# Reading an Interface Edit by Edit: A Three-Helix Minibinder on a Carboxypeptidase Regulatory-Like Domain Protein

The target is a carboxypeptidase regulatory-like domain-containing protein from Planctomycetota. The binder is a 91-residue minibinder. Every structure and every binding effect below comes from computation; none has been measured.

Target sequence: MKGLAQKVLVCLMLSLSLTWFNGCGSGRPKLVKVSGQVFIDGQPLAAGVPGFIQVVPEGTRPATGNIDPQTGRFSLTTFEPGDGCVPGTHKVAIILRTMAGMESVSLIDEKYADPNSSGLTITVDKPTDSLRIDISGPLKRVQAAPISDDPNKF

Starting binder sequence: SKEEIKSIVKQFEIIIELLKKIQKLLIRDGDNEEIKEIARITNKIGYNLMKYAYKKLKNDDDLDDEEKELLIKAFKKWFHTYIVTETLLNQ

Structure prediction before any mutation:
């Protein structure tokens, strides 16, 4: 019986040590900083509505960013704000949605919202602030609705 | 009433700020099921608030233009926050 409390304490300390080492292990890949701009039919995606971009590498978590509603610019984040994405060629999704009444509607072709159907890829090997992503229009005009009656329709 | 509209707008502001913090956690640790569940619950609470506020906007003829503008502004901020959270949950 004398050794039972000591054995429990040693097991607890070993368990904490294993958790500590597992928590200290860094598995984060090297990233390159990436920012750029989305274009629709050759013009900046200035929809007046914020968008969202996903960059989907194989074997690691996506990089994401907000798309500026006035400029179409974005910066990618994987772990910490603005840290970019892993190097390589990656599938991309562009999400640009707004409310029309209680319905969620896309202002661009729905195919762009899924990285597997968008037909969009990027290739990045080094830091860049000028990554260009081109999508096809038209940019959908939102009909007048009880919530978002805007005379500046698309 | 004015008091009720201000309360709804305040509730949206609180939910949006909470979701922005949850979004940072989802980005940092996207495989954490506890964070995902908190995000789903919070997003659902905000969506239900939006449904309630939309019915009030549509059915309450006593709302003045200032009250309507406050609700519409809150809806626009909420909806983008909702879309981002849903996108992060599904990646």
């Amino acid at each position: 019986m004398k050794g039972l409390a000591q054995k429990v304490l040693v097991c607890l300390m070993l368990s904490l040590s294993l958790t500590w080492f597992n928590g200290c292990g860094s598995g984060r890949p090297k990233l390159v900083k990436v920012s750029g701009q989305v274009f629709i039919d050759g013009q900046p995606l200035a929809a007046g509505v914020p968008g969202f971009i996903q960059v989907v590498p194989e074997g690691t978590r996506p990089a994401t960013g907000n798309i500026d509603p006035q400029t179409g610019r974005f910066s990618l984040t994987t772990f910490e704000p603005g840290d970019g994405c892993v190097p390589g060629t990656h599938k991309v999704a562009i999400i640009l949605r707004t409310m029309a009444g209680m319905e969620s509607v896309s202002l661009i072709d729905e195919k762009y919202a899924d990285p597997n159907s968008s037909g969009l890829t990027i290739t990045v090997d080094k830091p860049t602030d000028s990554l260009r992503i081109d999508i096809s229009g038209p940019l959908k005009r939102v009909q007048a609705a009880p919530i978002s009656d805007d005379p500046n329709k698309f | 009433s004015k008091e009720e509209i201000k309360s709804i707008v305040k509730q949206f502001e609180i939910i949006i700020e909470l979701l922005k913090k949850i979004q940072k956690l989802l980005i940092r640790d996207g495989d954490n099921e506890e964070i995902k569940e908190i995000a789903r619950i919070t997003n659902k609470i905000g969506y239900n608030l939006m449904k309630y506020a939309y019915k009030k906007l549509k059915n309450d003829d006593d709302l003045d233009d200032e009250e309507k503008e406050l609700l519409i502004k809150a809806f626009k901020k909420w909806f983008h926050t909702y879309i981002v959270t849903e996108t992060l949950l599904n990646q």

The starting binder meets the target mainly through helices 2 and 3. On helix 3, binder Phe79 packs against target Arg97, Thr98, Met99 and Ser104. One turn on, binder His80, Ile83, Val84 and Thr87 cover a patch that includes target Pro50, Gly51, Phe52 and Gln54, with His80 also hydrogen-bonding to target Asn66. On helix 2, binder Met50, Tyr54 and Leu57 lie over target Met99, Gly101, Met102 and Ile147. At the end of helix 1, binder Arg28 forms a salt bridge with target Glu80, and the backbones of binder Ile27 and Arg28 hydrogen-bond to target Arg61. The site is thus largely nonpolar, with a few charged and polar spots. This design is the first running best.

## 1. Phe79→His / Leu88→Val

Both edits are on helix 3. Phe79 packs on target Arg97, Thr98, Met99 and Ser104, while Leu88 only grazes target Phe52 and Thr64.

The computed entry for Phe79→His / Leu88→Val lists its effect on binding as unfavorable. The running best stays as it is.

His79 keeps all four neighbors and adds a hydrogen bond to target Ser104. Val88 keeps only a light touch on Phe52. The pose shifts, and binder Gln91 loses its hydrogen bond to target Gln54. One possible reason is that histidine is more polar than phenylalanine, so it suits Met99 less well.

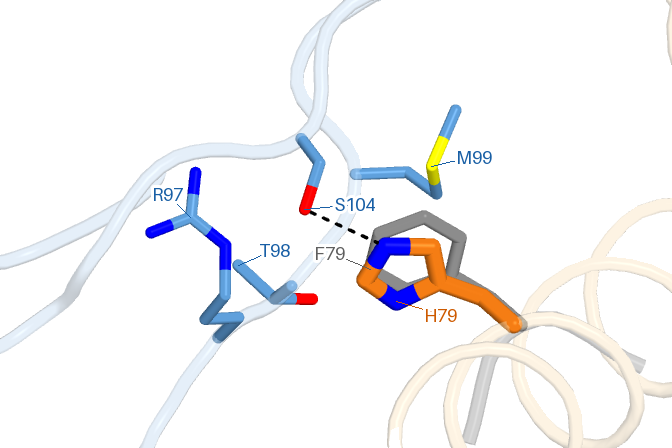
Close-up of Phe79→His with target Arg97, Thr98, Met99 and Ser104; the old side chain is gray, the new one orange and the target's residues blue. The close-ups each come from a single predicted structure, whose polar contacts are dashed; the text goes by what most predictions agree on, which may be fewer bonds.

## 2. Arg28→Lys / Phe79→Arg / Gln91→Asp

Arg28, on helix 1, holds the salt bridge to target Glu80 and a backbone hydrogen bond to target Arg61. Phe79 has the packing described above. Gln91, in the C-terminal loop, hydrogen-bonds to target Gln54 and packs on target Pro62.

Introducing Arg28→Lys / Phe79→Arg / Gln91→Asp is predicted to lower binding to the target by a large margin. The running best is unchanged.

The model settles on no trustworthy pose, so there are no new contacts to interpret. Arg79 would bring a positive charge toward target Arg97, which may contribute, but three edits arrive together and none can be singled out.

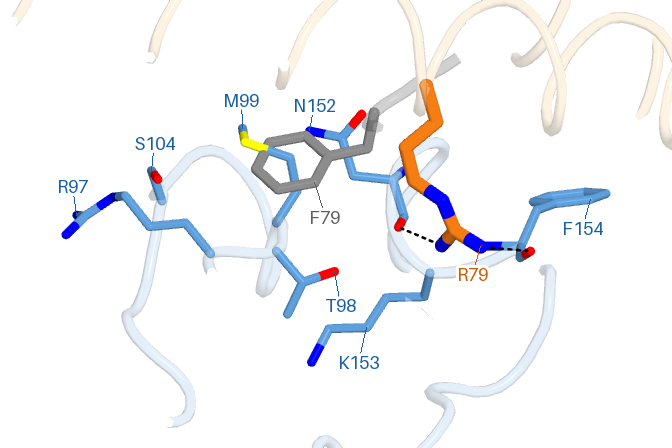
Close-up of Phe79→Arg with target Arg97, Thr98, Met99, Ser104, Asn152, Lys153 and Phe154.

## 3. Ile38→Leu / Phe75→Arg

Ile38 is on helix 2 and Phe75 on helix 3. Neither has a lasting contact with the target.

If the running best is edited by Ile38→Leu / Phe75→Arg, it is predicted to bind the target more strongly. This mutant becomes the running best, and both edits are carried forward.

The side chain of Arg75 now hydrogen-bonds to the backbone of target Gly101. Leu38 still has no steady partner. The pose shifts, and binder Met50 and Lys51 both come to pack on target Met102. Arginine's long polar side chain probably helps by reaching an exposed backbone group, though Leu38 cannot be ruled out as a contributor.

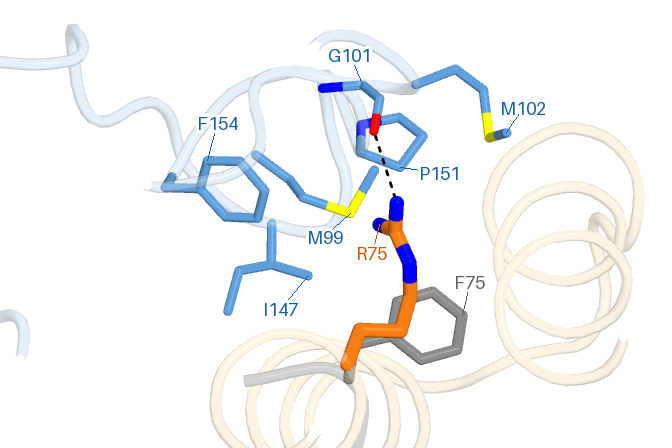
Close-up of Phe75→Arg with target Met99, Gly101, Met102, Ile147, Pro151 and Phe154.

## 4. Glu34→Lys / Thr87→Val

Glu34, on helix 2, has no steady contact. Thr87, on helix 3, packs on target Phe52 and Gln54.

The computed entry for Glu34→Lys / Thr87→Val lists its effect on binding as favorable. The mutant is the new running best, with both edits kept.

Val87 packs on target Phe52 and Ile95, while Lys34 finds no steady partner. The pose shifts again, and helix 1 gains contacts: binder Ile14 with target Val8, Leu18 with Cys11, and Leu25 with Leu18. Valine is less polar than threonine, which plausibly suits Phe52 and Ile95 better.

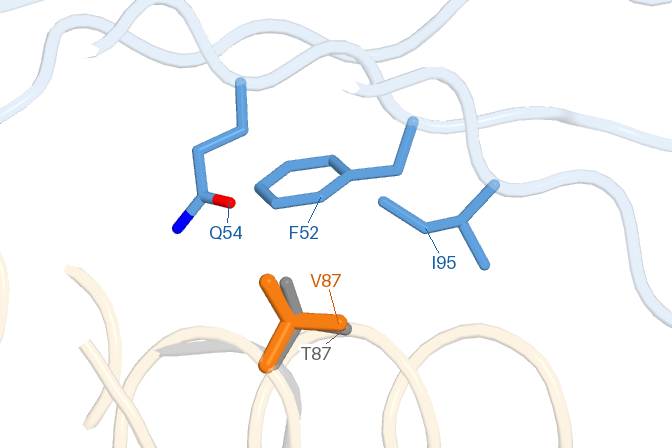
Close-up of Thr87→Val, with the old binder laid onto the new pose, showing target Phe52, Gln54 and Ile95.

## 5. Arg28→Asp / Tyr54→Ile / His80→Val

Binder Arg28 still pairs with target Glu80 and bonds through its backbone to target Arg61, although the target's own Arg28 is a like charge nearby. Tyr54 packs on target Gly101 and Met102. His80 packs on target Pro50 and Gly51 and hydrogen-bonds to target Asn66.

Introducing Arg28→Asp / Tyr54→Ile / His80→Val is predicted to lower binding to the target greatly. The running best stays in place.

Once more there is no reliable pose to read. Asp28 would set a negative charge against target Glu80 in place of an attraction, a likely handicap, but the three edits cannot be separated.

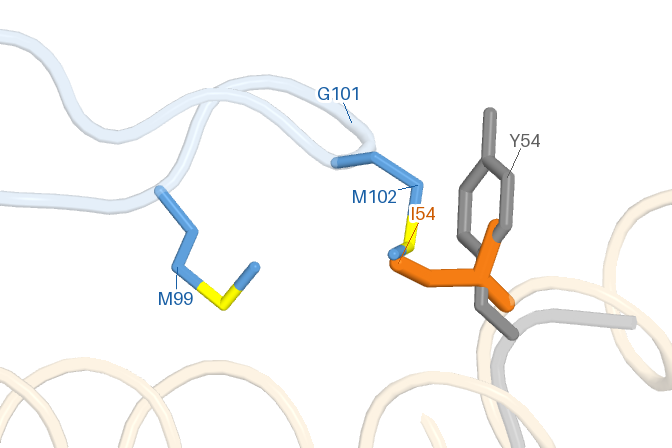
Close-up of Tyr54→Ile, with the variant laid onto the earlier design's pose, showing target Met99, Gly101 and Met102.

## 6. Asn48→Asp / Lys76→His

Asn48, on helix 2, has no steady contact. Lys76, on helix 3, brushes target Ala144.

If the running best is edited by Asn48→Asp / Lys76→His, it is predicted to bind the target about as strongly. The edits are not carried forward.

Asp48 lightly touches target Leu4, and His76 lightly touches target Thr98 and Met99. Elsewhere, binder Ile14 gains packing on Cys11, Ile15 on Val8, and the side chain of Lys21 a hydrogen bond to the backbone of Ser15. The contacts do not explain why these gains bring no predicted benefit.

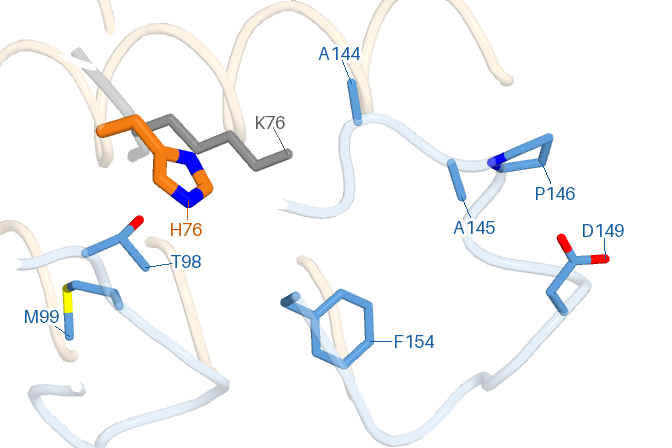
Close-up of Lys76→His with target Thr98, Met99, Ala144, Ala145, Pro146, Asp149 and Phe154.

## 7. Gln11→Leu / Lys76→His / Thr81→Pro

Gln11, on helix 1, only skims target Met1 and Leu4. Lys76 brushes target Ala144, and Thr81, on helix 3, has no steady contact.

The computed entry for Gln11→Leu / Lys76→His / Thr81→Pro lists its effect on binding as favorable. All three edits enter the running best.

Leu11 packs on target Val8. His76 again touches Thr98 and Met99 lightly, and Pro81 contacts nothing steadily. Binder Lys58 gains packing on target Phe154, while Ile14 gives up Val8. A nonpolar leucine beside Val8 is a reasonable explanation, but the contribution of Pro81 remains unknown.

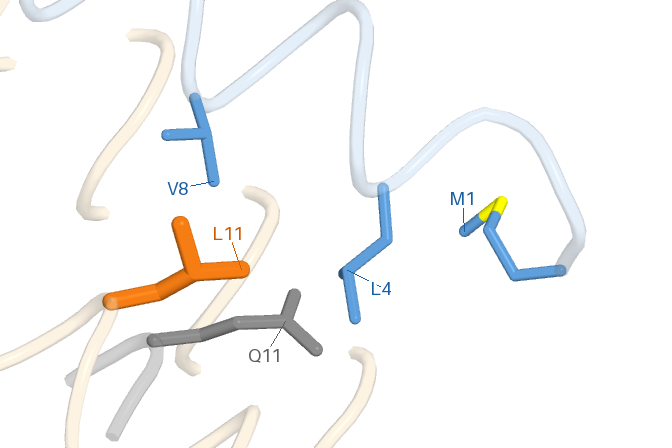
Close-up of Gln11→Leu with target Met1, Leu4 and Val8.

## 8. Tyr47→Lys / Val84→Phe

Tyr47, on helix 2, packs on target Met102. Val84, on helix 3, packs on target Phe52.

Introducing Tyr47→Lys / Val84→Phe is predicted to lower binding to the target. The running best is retained.

Lys47 has no steady contact. Phe84 stays on Phe52, now joined by binder His80 and Ile83. In exchange, His80 loses its packing on Gly51 and its side-chain hydrogen bond to the backbone of Pro50. The larger Phe84 may be crowding His80 out of place, with the loss of Tyr47 as a second candidate.

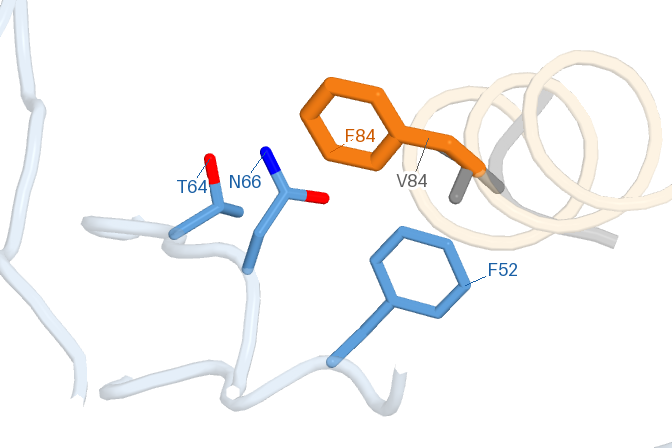
Close-up of Val84→Phe with target Phe52, Thr64 and Asn66.

## 9. Lys51→Arg / Phe79→Gln

Lys51, on helix 2, packs on target Met102. Phe79 packs on target Arg97, Thr98, Met99 and Ser104.

If the running best is edited by Lys51→Arg / Phe79→Gln, it is predicted to bind the target less strongly. Neither edit is kept.

Gln79 hydrogen-bonds to Thr98 and to the backbone of Met99, but packs only on Met99. Arg51 just grazes Met102. Binder Tyr47 and Trp78 gain contacts with Met102 and Met99, while the Arg28–Glu80 salt bridge, Met50's packing on Met99 and Lys58's on Phe154 disappear. The new hydrogen bonds seem not to repay the lost aromatic packing.

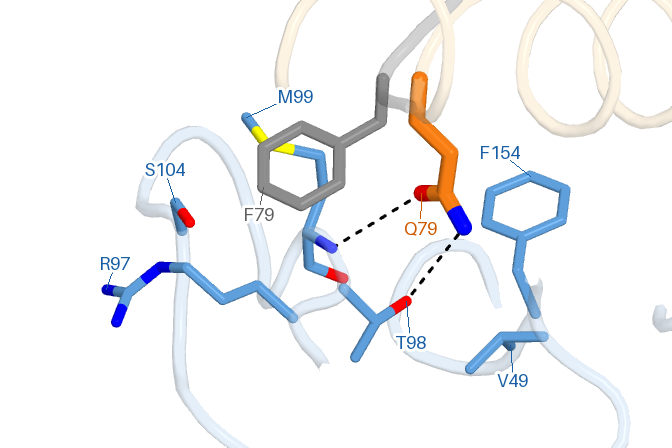
Close-up of Phe79→Gln with target Val49, Arg97, Thr98, Met99, Ser104 and Phe154.

## 10. Lys34→Glu / His76→Lys

This mutant reverses two edits carried earlier. Lys34 now packs on target Phe21, and His76 lightly touches target Thr98 and Met99.

The computed entry for Lys34→Glu / His76→Lys lists its effect on binding as null, or close to it. The running best does not change.

Neither Glu34 nor Lys76 has a steady contact. Binder Lys58 also leaves Phe154, and Arg75 leaves Met99. Since these losses cost little in the prediction, the contacts involved may be marginal ones.

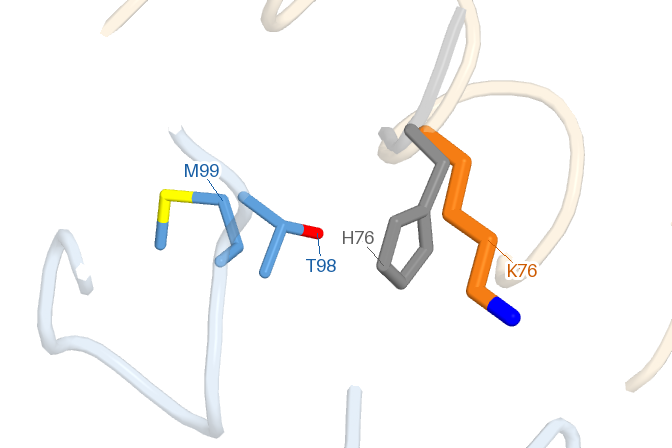
Close-up of His76→Lys with target Thr98 and Met99.

## 11. Leu57→Phe / Lys58→Tyr

These helix 2 neighbors both pack on target Phe154.

Introducing Leu57→Phe / Lys58→Tyr is predicted to leave binding to the target essentially intact. The edits are not adopted.

Phe57 packs on target Asn152, Lys153 and Phe154. Tyr58 stays on Phe154 and adds a side-chain hydrogen bond to its backbone, and binder Arg75 joins them there. The contacts alone do not say why so much extra touching earns nothing.

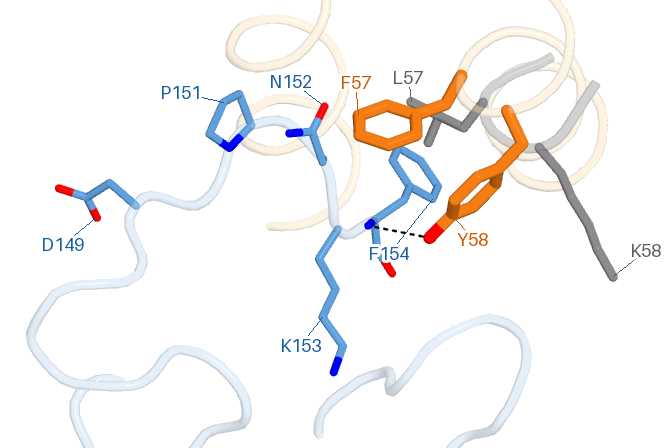
Close-up of Leu57→Phe / Lys58→Tyr with target Asp149, Pro151, Asn152, Lys153 and Phe154.

## 12. Lys34→Tyr / Arg75→Ile

Lys34 packs on target Phe21. Arg75 packs on target Met99, and its side chain hydrogen-bonds to the backbone of target Gly101.

If the running best is edited by Lys34→Tyr / Arg75→Ile, it is predicted to bind the target about as strongly. The running best stands.

Tyr34 has no steady contact, and Ile75 only skims Met99. The pose shifts; Met50 loses Met102 and Lys58 loses Phe154. However, the side chain of binder Tyr54 now hydrogen-bonds to the backbone of Gly101, which may compensate for the bond Arg75 gave up.

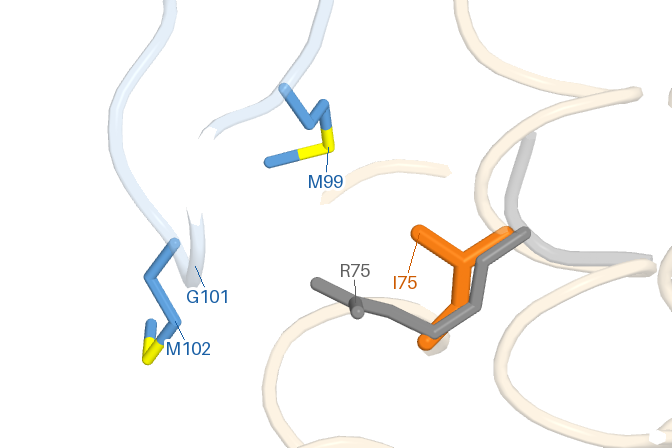
Close-up of Arg75→Ile with target Met99, Gly101 and Met102.

## 13. Leu25→Lys / Lys68→Arg / Arg75→Leu

Leu25, on helix 1, lightly touches target Leu18 and Phe21. Lys68, on helix 3, has no steady contact. Arg75 has its packing on Met99 and its bond to Gly101.

The computed entry for Leu25→Lys / Lys68→Arg / Arg75→Leu lists its effect on binding as strongly unfavorable. The running best is kept.

Lys25 has no steady contact, Arg68 grazes target Phe154, Leu75 still packs on Met99, and the pose shifts. A charged Lys25 near nonpolar Leu18 and Phe21 is a plausible culprit, but the edits are not tested apart.

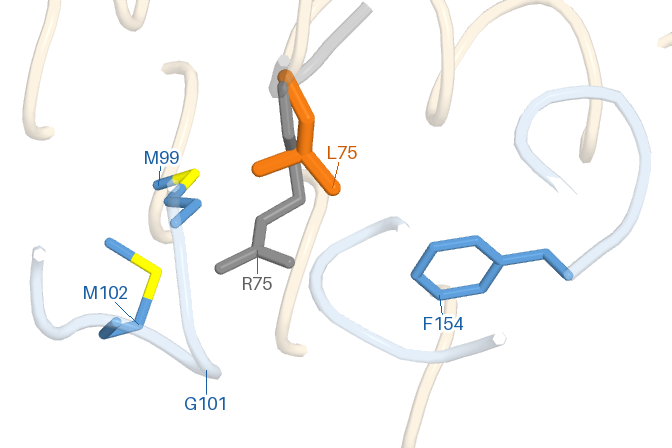
Close-up of Arg75→Leu with target Met99, Gly101, Met102 and Phe154.

## 14. Tyr47→Lys / Arg75→Tyr / His80→Gln

Tyr47 packs on target Met102, and Arg75 has the same contacts as before. His80 packs on target Pro50 and Gly51, and its side chain hydrogen-bonds to their backbones and to Asn66.

Introducing Tyr47→Lys / Arg75→Tyr / His80→Gln is predicted to lower binding to the target by a wide margin. The running best remains.

Lys47 has no steady contact, Tyr75 packs on Met99 and Phe154, and Gln80 keeps only Pro50. Lys58 also drops Phe154. The loss of His80's hydrogen bonds likely matters, alongside whatever the other two edits cost.

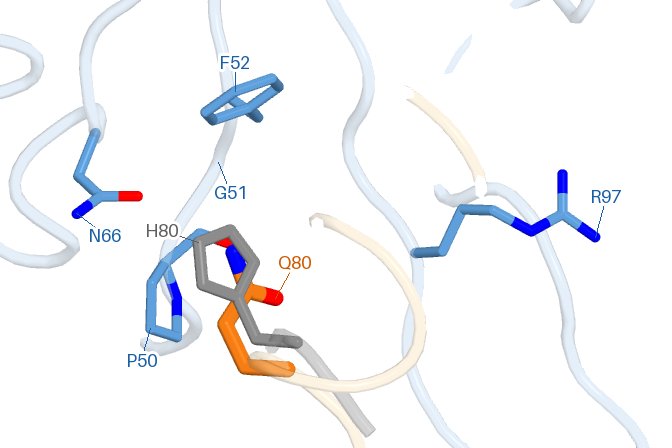
Close-up of His80→Gln with target Pro50, Gly51, Phe52, Asn66 and Arg97.

## 15. Leu38→Tyr / His80→Ile

Leu38, on helix 2, now packs on target Leu14 and Leu18. His80 has the packing and hydrogen bonds just described.

If the running best is edited by Leu38→Tyr / His80→Ile, it is predicted to bind the target much less strongly. Neither edit is carried forward.

Tyr38 has no steady contact, Ile80 packs only on Pro50, and Lys58 loses Phe154. Isoleucine's side chain cannot hydrogen-bond, so Asn66 and the nearby backbone go unanswered; the loss of Leu38's packing may add to this.

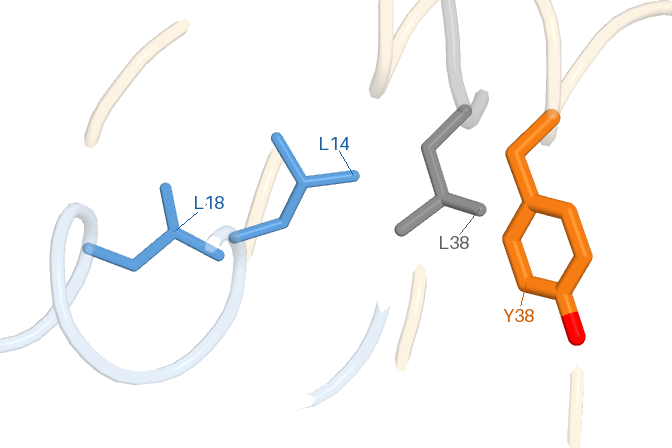
Close-up of Leu38→Tyr with target Leu14 and Leu18.

## The best design

The overall best is mutant 7, predicted to bind far more strongly than the starting design. It carries Gln11→Leu, Glu34→Lys, Ile38→Leu, Phe75→Arg, Lys76→His, Thr81→Pro and Thr87→Val.

Final binder sequence: SKEEIKSIVKLFEIIIELLKKIQKLLIRDGDNEKIKELARITNKIGYNLMKYAYKKLKNDDDLDDEEKELLIKARHKWFHPYIVTEVLLNQ

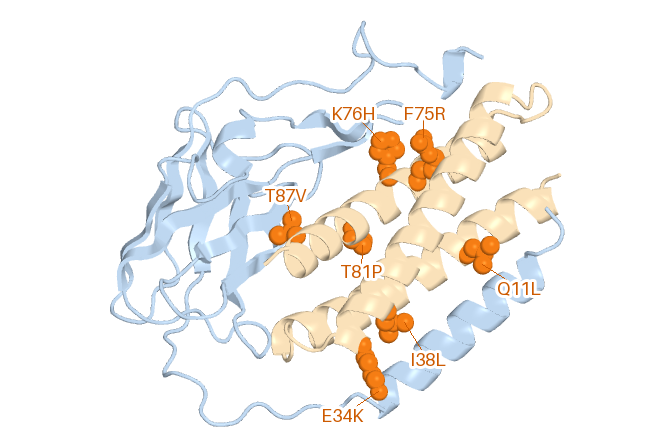
The whole final complex, with the target pale blue, the binder pale orange and the side chains that differ from the start shown as orange spheres.

## What this target wants from a binder

The predictions favor a large aromatic at binder position 79, against target Arg97, Thr98, Met99 and Ser104. Histidine, arginine and glutamine there all appear in weaker mutants, even when they add hydrogen bonds. They also favor histidine at 80, which both packs and hydrogen-bonds around target Pro50, Gly51 and Asn66; valine, glutamine and isoleucine all appear in much weaker mutants. Each of these edits had company, so the evidence is consistent rather than isolated.

Nonpolar side chains look right at 11, 38 and 87, facing target Val8, Leu14 and Leu18, and Phe52 and Ile95. At 84, compact valine looks safer than phenylalanine. Tyrosine at 47 suits Met102, and both mutants with lysine there are weaker. Arginine at 28 is worth keeping opposite target Glu80.

Arginine at 75 arrives with a predicted gain, yet isoleucine does about as well in one pairing, so its hydrogen bond is useful rather than proven essential. Positions 34, 57, 58 and 76 look tolerant.

What to avoid is polar or charged replacements on the nonpolar patches, and trading good packing for a new hydrogen bond. Nor should contacts simply be counted: extra ones around target Phe154 bring no predicted gain.